Researcher: The target is an HTH LytTR-type domain-containing protein from Abiotrophia: MLERLDGRDFVQVSKSALLNINHLHTLEMGFSGNMVALMTHKIKLGVSRKYLPALKQALGMGGI

The starting design is an 85-residue minibinder: SAVDALVDDLIAAKSDDEVFVITTNFLRKNPPDSLKELLEIAAKARKELKKKGKGLSDKQIDKMVSSLVKMALKNPKKFFKNFNQ

The two are predicted to dock like this:
Amino acid sequence: MLERLDGRDFVQVSKSALLNINHLHTLEMGFSGNMVALMTHKIKLGVSRKYLPALKQALGMGGI
Amino acid sequence: SAVDALVDDLIAAKSDDEVFVITTNFLRKNPPDSLKELLEIAAKARKELKKKGKGLSDKQIDKMVSSLVKMALKNPKKFFKNFNQ
Repeated sequence: MLERLDGRDFVQVSKSALLNINHLHTLEMGFSGNMVALMTHKIKLGVSRKYLPALKQALGMGGI
Repeated sequence: SAVDALVDDLIAAKSDDEVFVITTNFLRKNPPDSLKELLEIAAKARKELKKKGKGLSDKQIDKMVSSLVKMALKNPKKFFKNFNQ
């Protein structure tokens, strides 16, 4: 059961999108202060400012 | 070196969001082999930030470096090169 999915692997990053942290490659700053997550298979997900704190917390930088 | 580039990017960062991006991308591209290597990277980054980061306080430098370490330890499967499953 080492590859069991659980809630810790998914973070809501916009009103309509969940990000799987195991599939995150890199981040970049997007337009107007929004962030863009580059995922596997060259897929990009927008990370809206409202949900950025949740992504920071999930990756270990909560509170900055 | 990779640590020199990290330091230059952190000095140029204009926001905590940029620090978050820089730190995440550094660990993804330069995963440490072990906790020992992570702490060596952190020590080197602290030393270089103090040397080059004229506008950064010791508190700001400590926050940047501790955040790098905390990020790697929060998700070791993601950020360490040889982490087993």

How does it sit?

Modeller: Binder helix 2 lies against a hydrophobic target patch that includes L27, M35, L59 and M61. Helix 4 runs along target L59, G60, M61 and I64, and the loop after it hydrogen-bonds to the target backbone. All structures and outcomes here are computed rather than measured, with each substitution's effect inferred from the predicted interface. Every step is compared with the reference, the best design so far.

Researcher: What does N75E do in that binder loop?

Modeller: N75 hydrogen-bonds to the backbone of target A58. The variant is a far poorer predicted binder, with no reliable placement. Glutamate cannot donate a hydrogen bond, and its charge may be unwelcome beside backbone carbonyls.

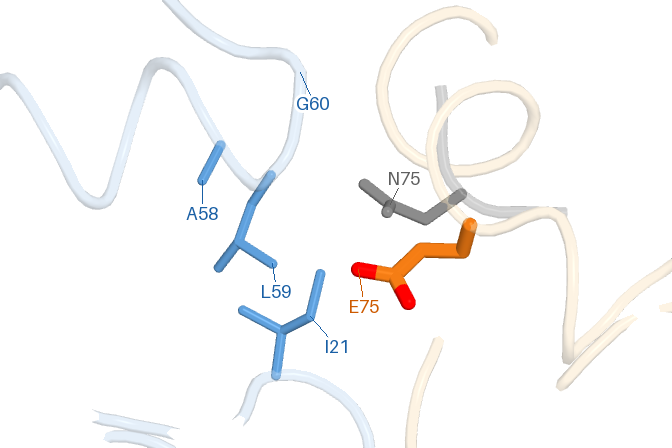
N75E near target I21, A58, L59 and G60, with the old side chain gray, the new one orange and target residues blue. In every panel, a dashed line is a polar contact in that particular model; the text goes by what most predictions agree on, which may be fewer bonds.

Researcher: And F20M, on helix 2?

Modeller: F20 nestles among target L27, M35, L52, L55, K56, L59 and M61. With methionine, the design is predicted to bind far worse, and its pose is uncertain. A slim, flexible chain probably cannot fill this pocket as the ring does.

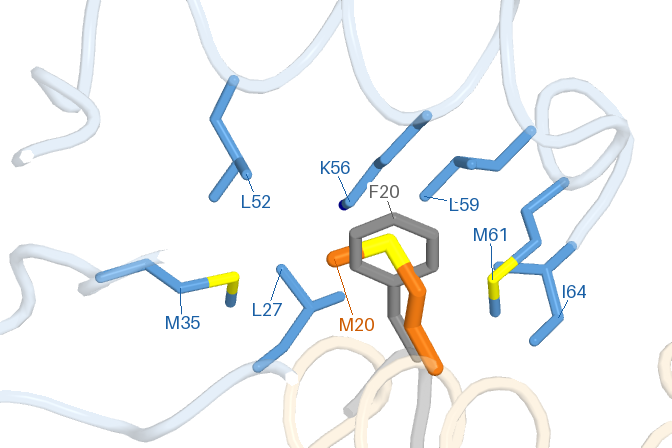
F20M among target L27, M35, L52, L59 and M61.

Researcher: What about D16L?

Modeller: D16, on helix 2, rests against target I64. Predicted binding is about the same. Leucine keeps that contact, so extra hydrophobicity seems to add little here.

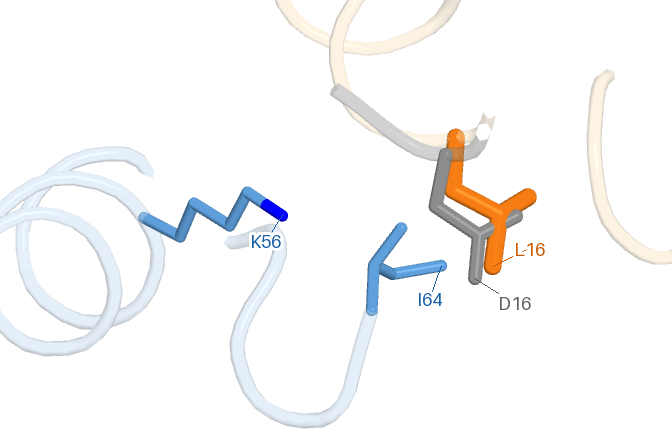
D16L beside target K56 and I64.

Researcher: K70N, on helix 4?

Modeller: K70 only grazes target G60. The variant is predicted to bind about as well. Asparagine is just as peripheral, which may explain the tolerance.

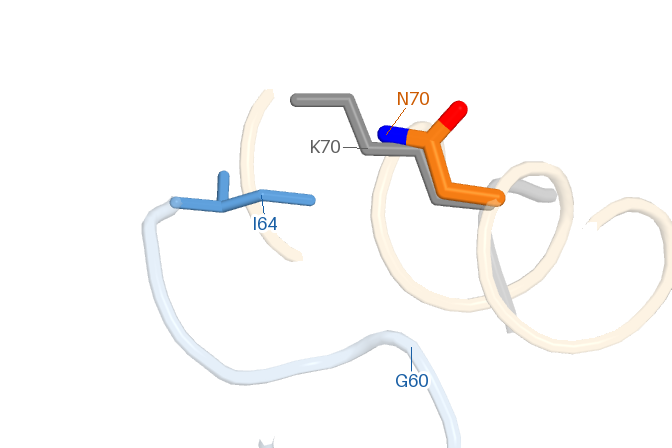
K70N near target G60 and I64.

Researcher: How does F20D fare?

Modeller: It replaces the ring in the target's hydrophobic pocket with aspartate, giving a much poorer predicted binder. No dependable pose emerges. As with methionine, the ring's packing is presumably missed, and burying a charge would cost more.

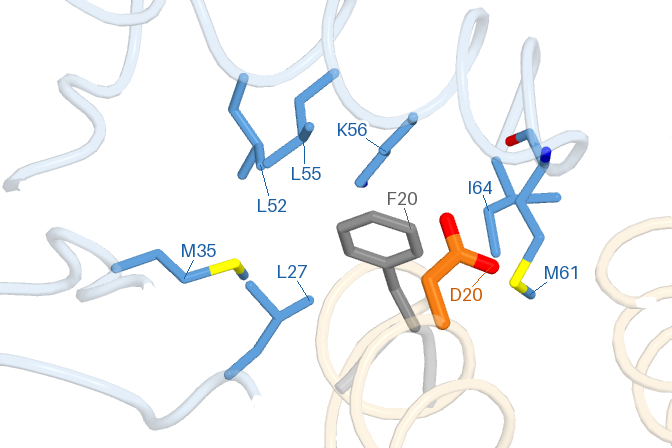
F20D laid onto the earlier design's pose, among target L27, M35, L52, L55 and M61.

Researcher: And R28K?

Modeller: R28, on helix 2, hydrogen-bonds to the backbone of target L24 and H25 and leans on H25. The lysine variant is predicted to bind worse. It still touches H25, and binder K78 gains target L59, but the hydrogen bonds disappear. Arginine's broad head probably bridges that backbone better.

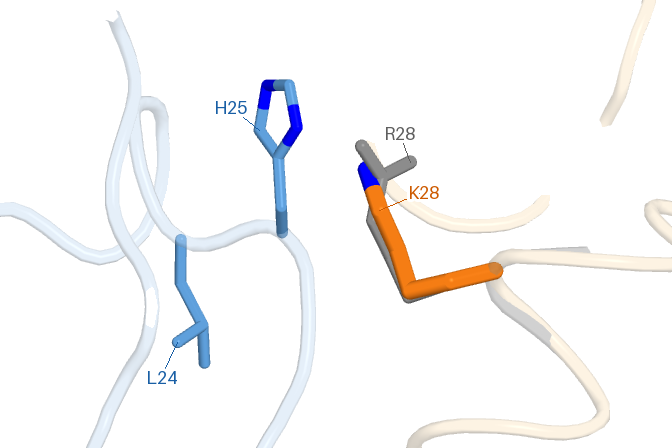
R28K beside target L24 and H25.

Researcher: What happens with D17T+K74I?

Modeller: D17, on helix 2, touches target M29 and forms a salt bridge with target K56; K74, on helix 4, lies over target L59 and G60. The pair is predicted to bind far worse and cannot be placed with confidence. Losing the salt bridge may matter, but neither substitution is isolated.

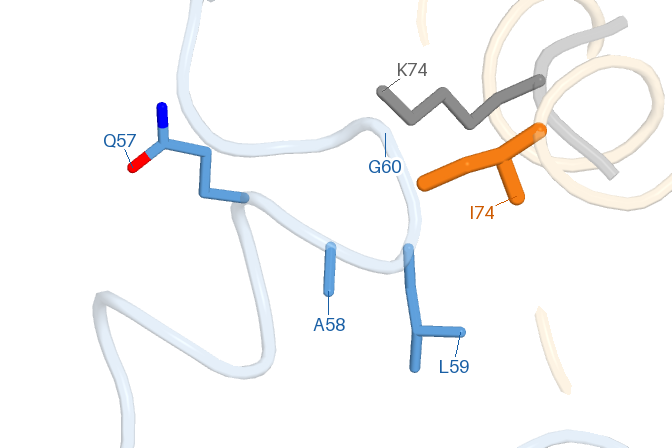
K74I near target Q57, A58, L59 and G60.

Researcher: Q85S, at the binder's C-terminus?

Modeller: Q85 makes no lasting contact with the target. Predicted binding hardly changes, probably because serine stays clear of the interface too.

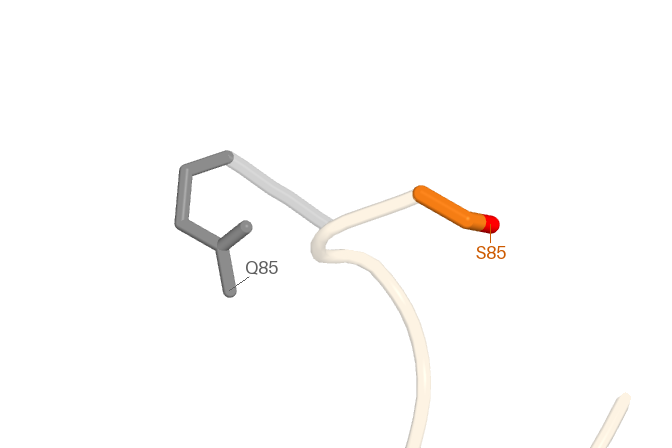
Q85S, with the old binder laid onto the new pose and no target residue close enough to draw.

Researcher: What about V21F+M71F?

Modeller: V21, on helix 2, meets target L27, M29 and M35, while M71, on helix 4, meets target L59 and M61. This is a far poorer predicted binder, without a trustworthy pose. Either ring might crowd its site, but their effects cannot be separated.

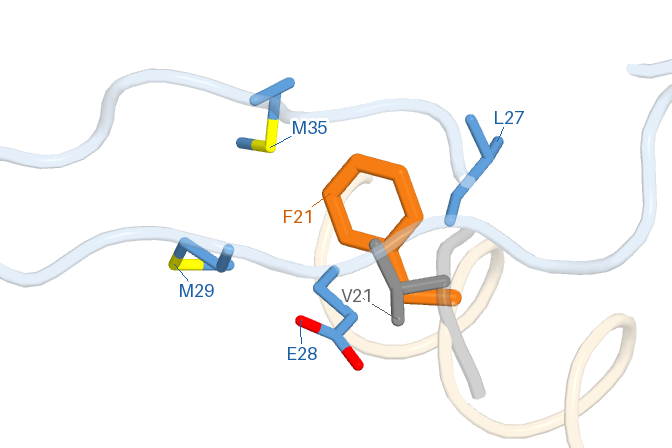
V21F beside target L27, E28, M29 and M35.

Researcher: And T23I?

Modeller: T23, on helix 2, touches target M61. The variant is predicted to bind much like the reference. Isoleucine has no consistent target contact, while binder V19 picks up target M61 and binder M71 reaches target G60. These shifts may cancel out.

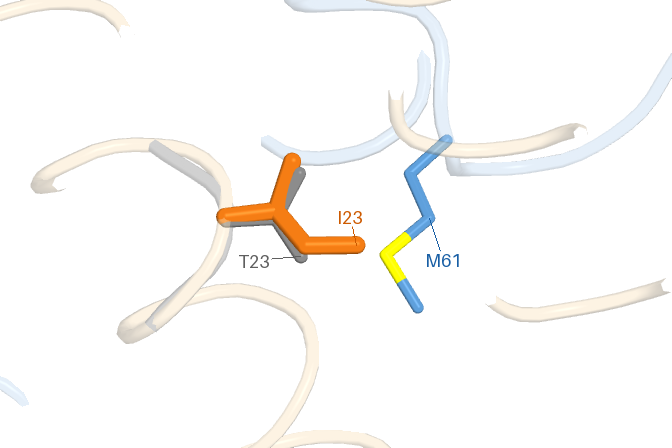
T23I near target M61.

Researcher: K63M?

Modeller: K63, on helix 4, lies against target I64. Predicted binding stays level. Methionine lets go of I64, suggesting that this contact is dispensable.

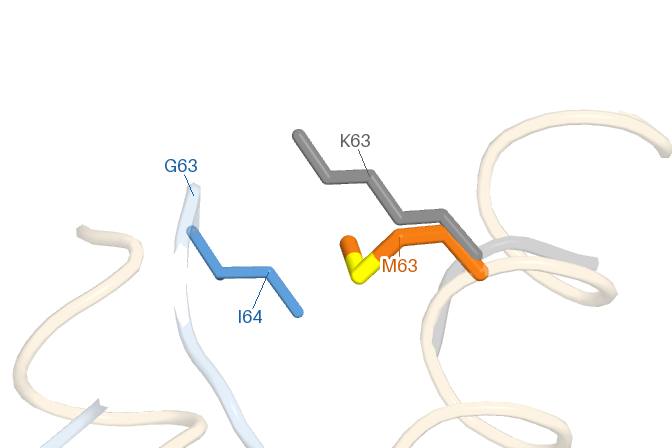
K63M near target G63 and I64.

Researcher: How about N75H?

Modeller: This again replaces the asparagine bonded to the backbone of target A58. The result is a comparable predicted binder. Histidine keeps the bond and rests against target I21, A58 and L59. Binder E18 gains target M29, and binder K74 trades target G60 for a backbone bond to Q57. Set beside N75E, this suggests that a hydrogen-bond donor matters more than added packing.

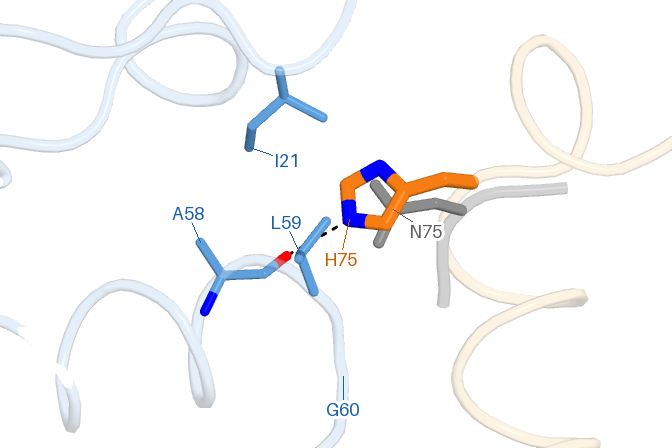
N75H beside target I21, A58, L59 and G60.

Researcher: What does M71L do?

Modeller: M71 sits against target L59 and M61. With leucine, the design is predicted to bind far worse, and its placement becomes unreliable. Hydrophobicity alone seems insufficient; the shorter, branched chain may lack the reach or shape.

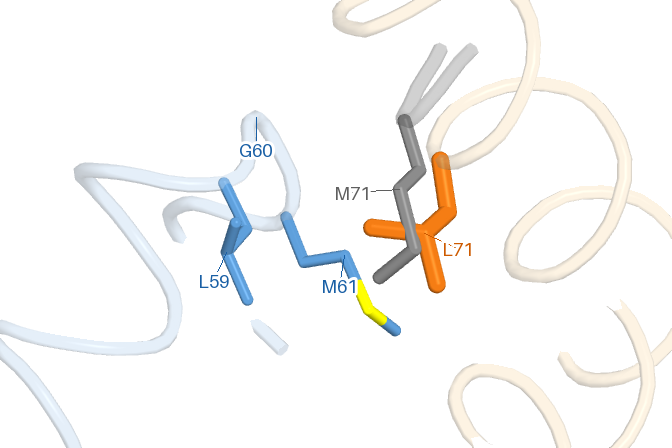
M71L near target L59, G60 and M61.

Researcher: And T23L+K70N?

Modeller: In the reference, still the starting design, T23 touches target M61 and K70 skims target G60. The pair is a better predicted binder and becomes the reference. Both new side chains merely brush those same partners, while binder V19 gains target M61 and binder M71 gains target G60. K70N alone was neutral, which points to leucine or the combination. T23I produced the same added contacts without benefit, so they do not explain the improvement.

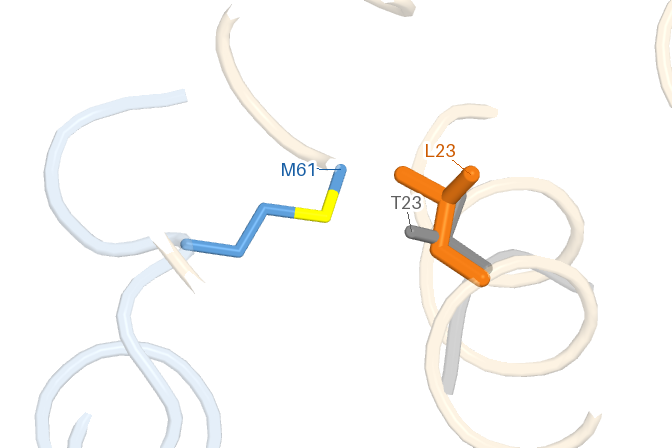
T23L near target M61.

Researcher: What about L35K, on helix 3?

Modeller: Binder L35 has no regular contact with the target. The variant is predicted to bind better, so L35K is carried forward. Lysine also stays off the interface, though binder K74 gains a hydrogen bond to the backbone of target Q57. Any effect is presumably indirect, and the contacts leave its cause unclear.

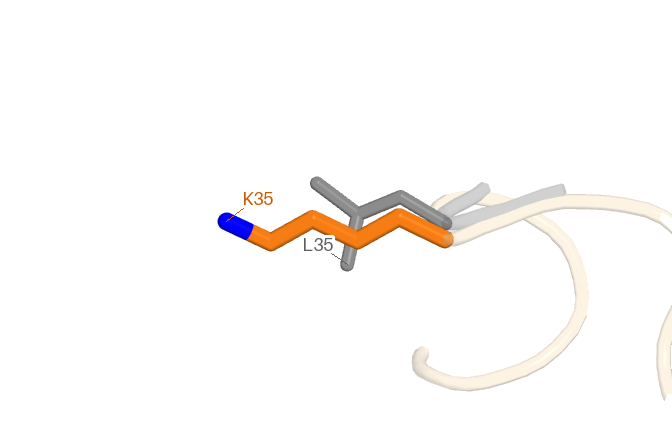
L35K, with no target residue close enough to draw.

Researcher: K29R, on helix 2?

Modeller: Binder K29 only brushes target T26. Predicted binding is essentially unchanged, and the reference keeps lysine. Arginine is equally marginal, probably too peripheral to help, and binder R28 loses its packing against target H25.

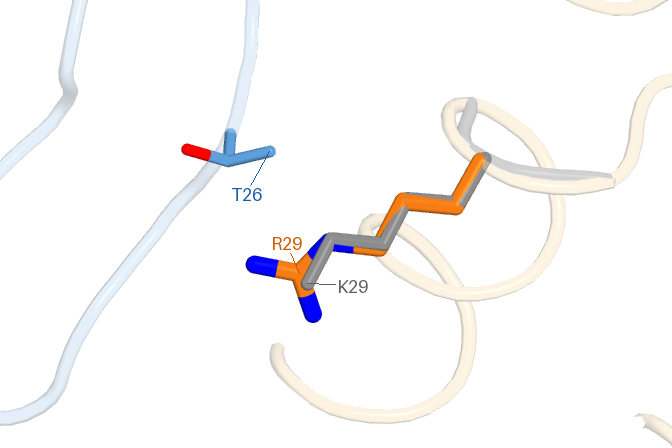
K29R near target T26.

Researcher: And M71Y?

Modeller: M71 now touches target L59, G60 and M61. Tyrosine gives a better predicted binder and is kept. It retains target L59 and M61, while binder V19 moves from target M61 to I64, binder F20 also reaches I64, and binder L23 settles against M61. Binder R28 loses its backbone hydrogen bonds, so they seem unnecessary in this arrangement. The long ring may supply reach that leucine lacks and tighten the neighbouring packing. Phenylalanine appeared here only alongside V21F, so the hydroxyl's role remains open.

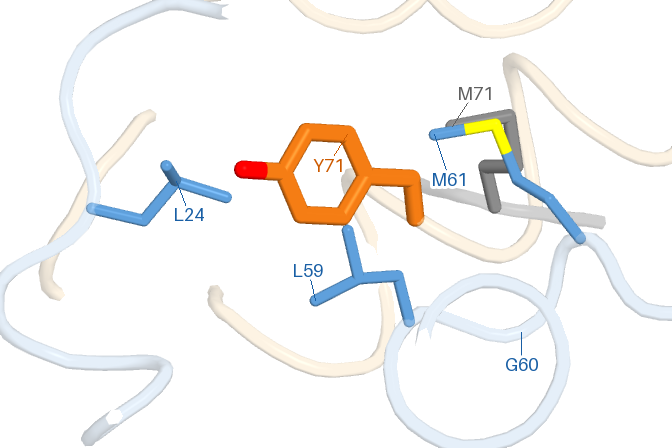
M71Y among target L24, L59, G60 and M61.

Researcher: Which design ranks highest overall?

Modeller: The one carrying T23L+L35K+K70N+M71Y: SAVDALVDDLIAAKSDDEVFVILTNFLRKNPPDSKKELLEIAAKARKELKKKGKGLSDKQIDKMVSSLVNYALKNPKKFFKNFNQ

It is predicted to bind far better than the starting design, with a confidently modelled interface.

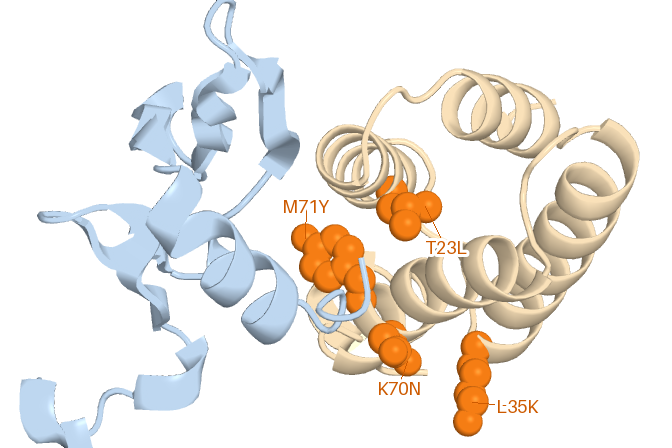
The whole final complex, with the target pale blue, the binder pale orange and side chains that differ from the start as orange spheres.

Researcher: What does this target want from a binder?

Modeller: The predictions favor a closely fitted hydrophobic centre. Binder F20 fills the pocket lined by target L27, M35, L52, L55, L59 and M61, with compact V21 beside it and Y71 covering target L59 and M61. Leucine at binder position 23, together with N70, and lysine at 35, away from the interface, are also favored.

Around that centre, binder D17 pairs with target K56, while binder N25, K74 and K78 hydrogen-bond to the target backbone, though their individual worth is untested. Arginine is preferred to lysine at binder position 28, and position 75 accepts a donor such as asparagine or histidine.

The predictions argue against methionine or aspartate at 20, leucine at 71, glutamate at 75, and the pairs D17T+K74I and V21F+M71F. Binder positions 16, 29, 63, 70 and 85 tolerate the single substitutions tried, with little change in predicted binding.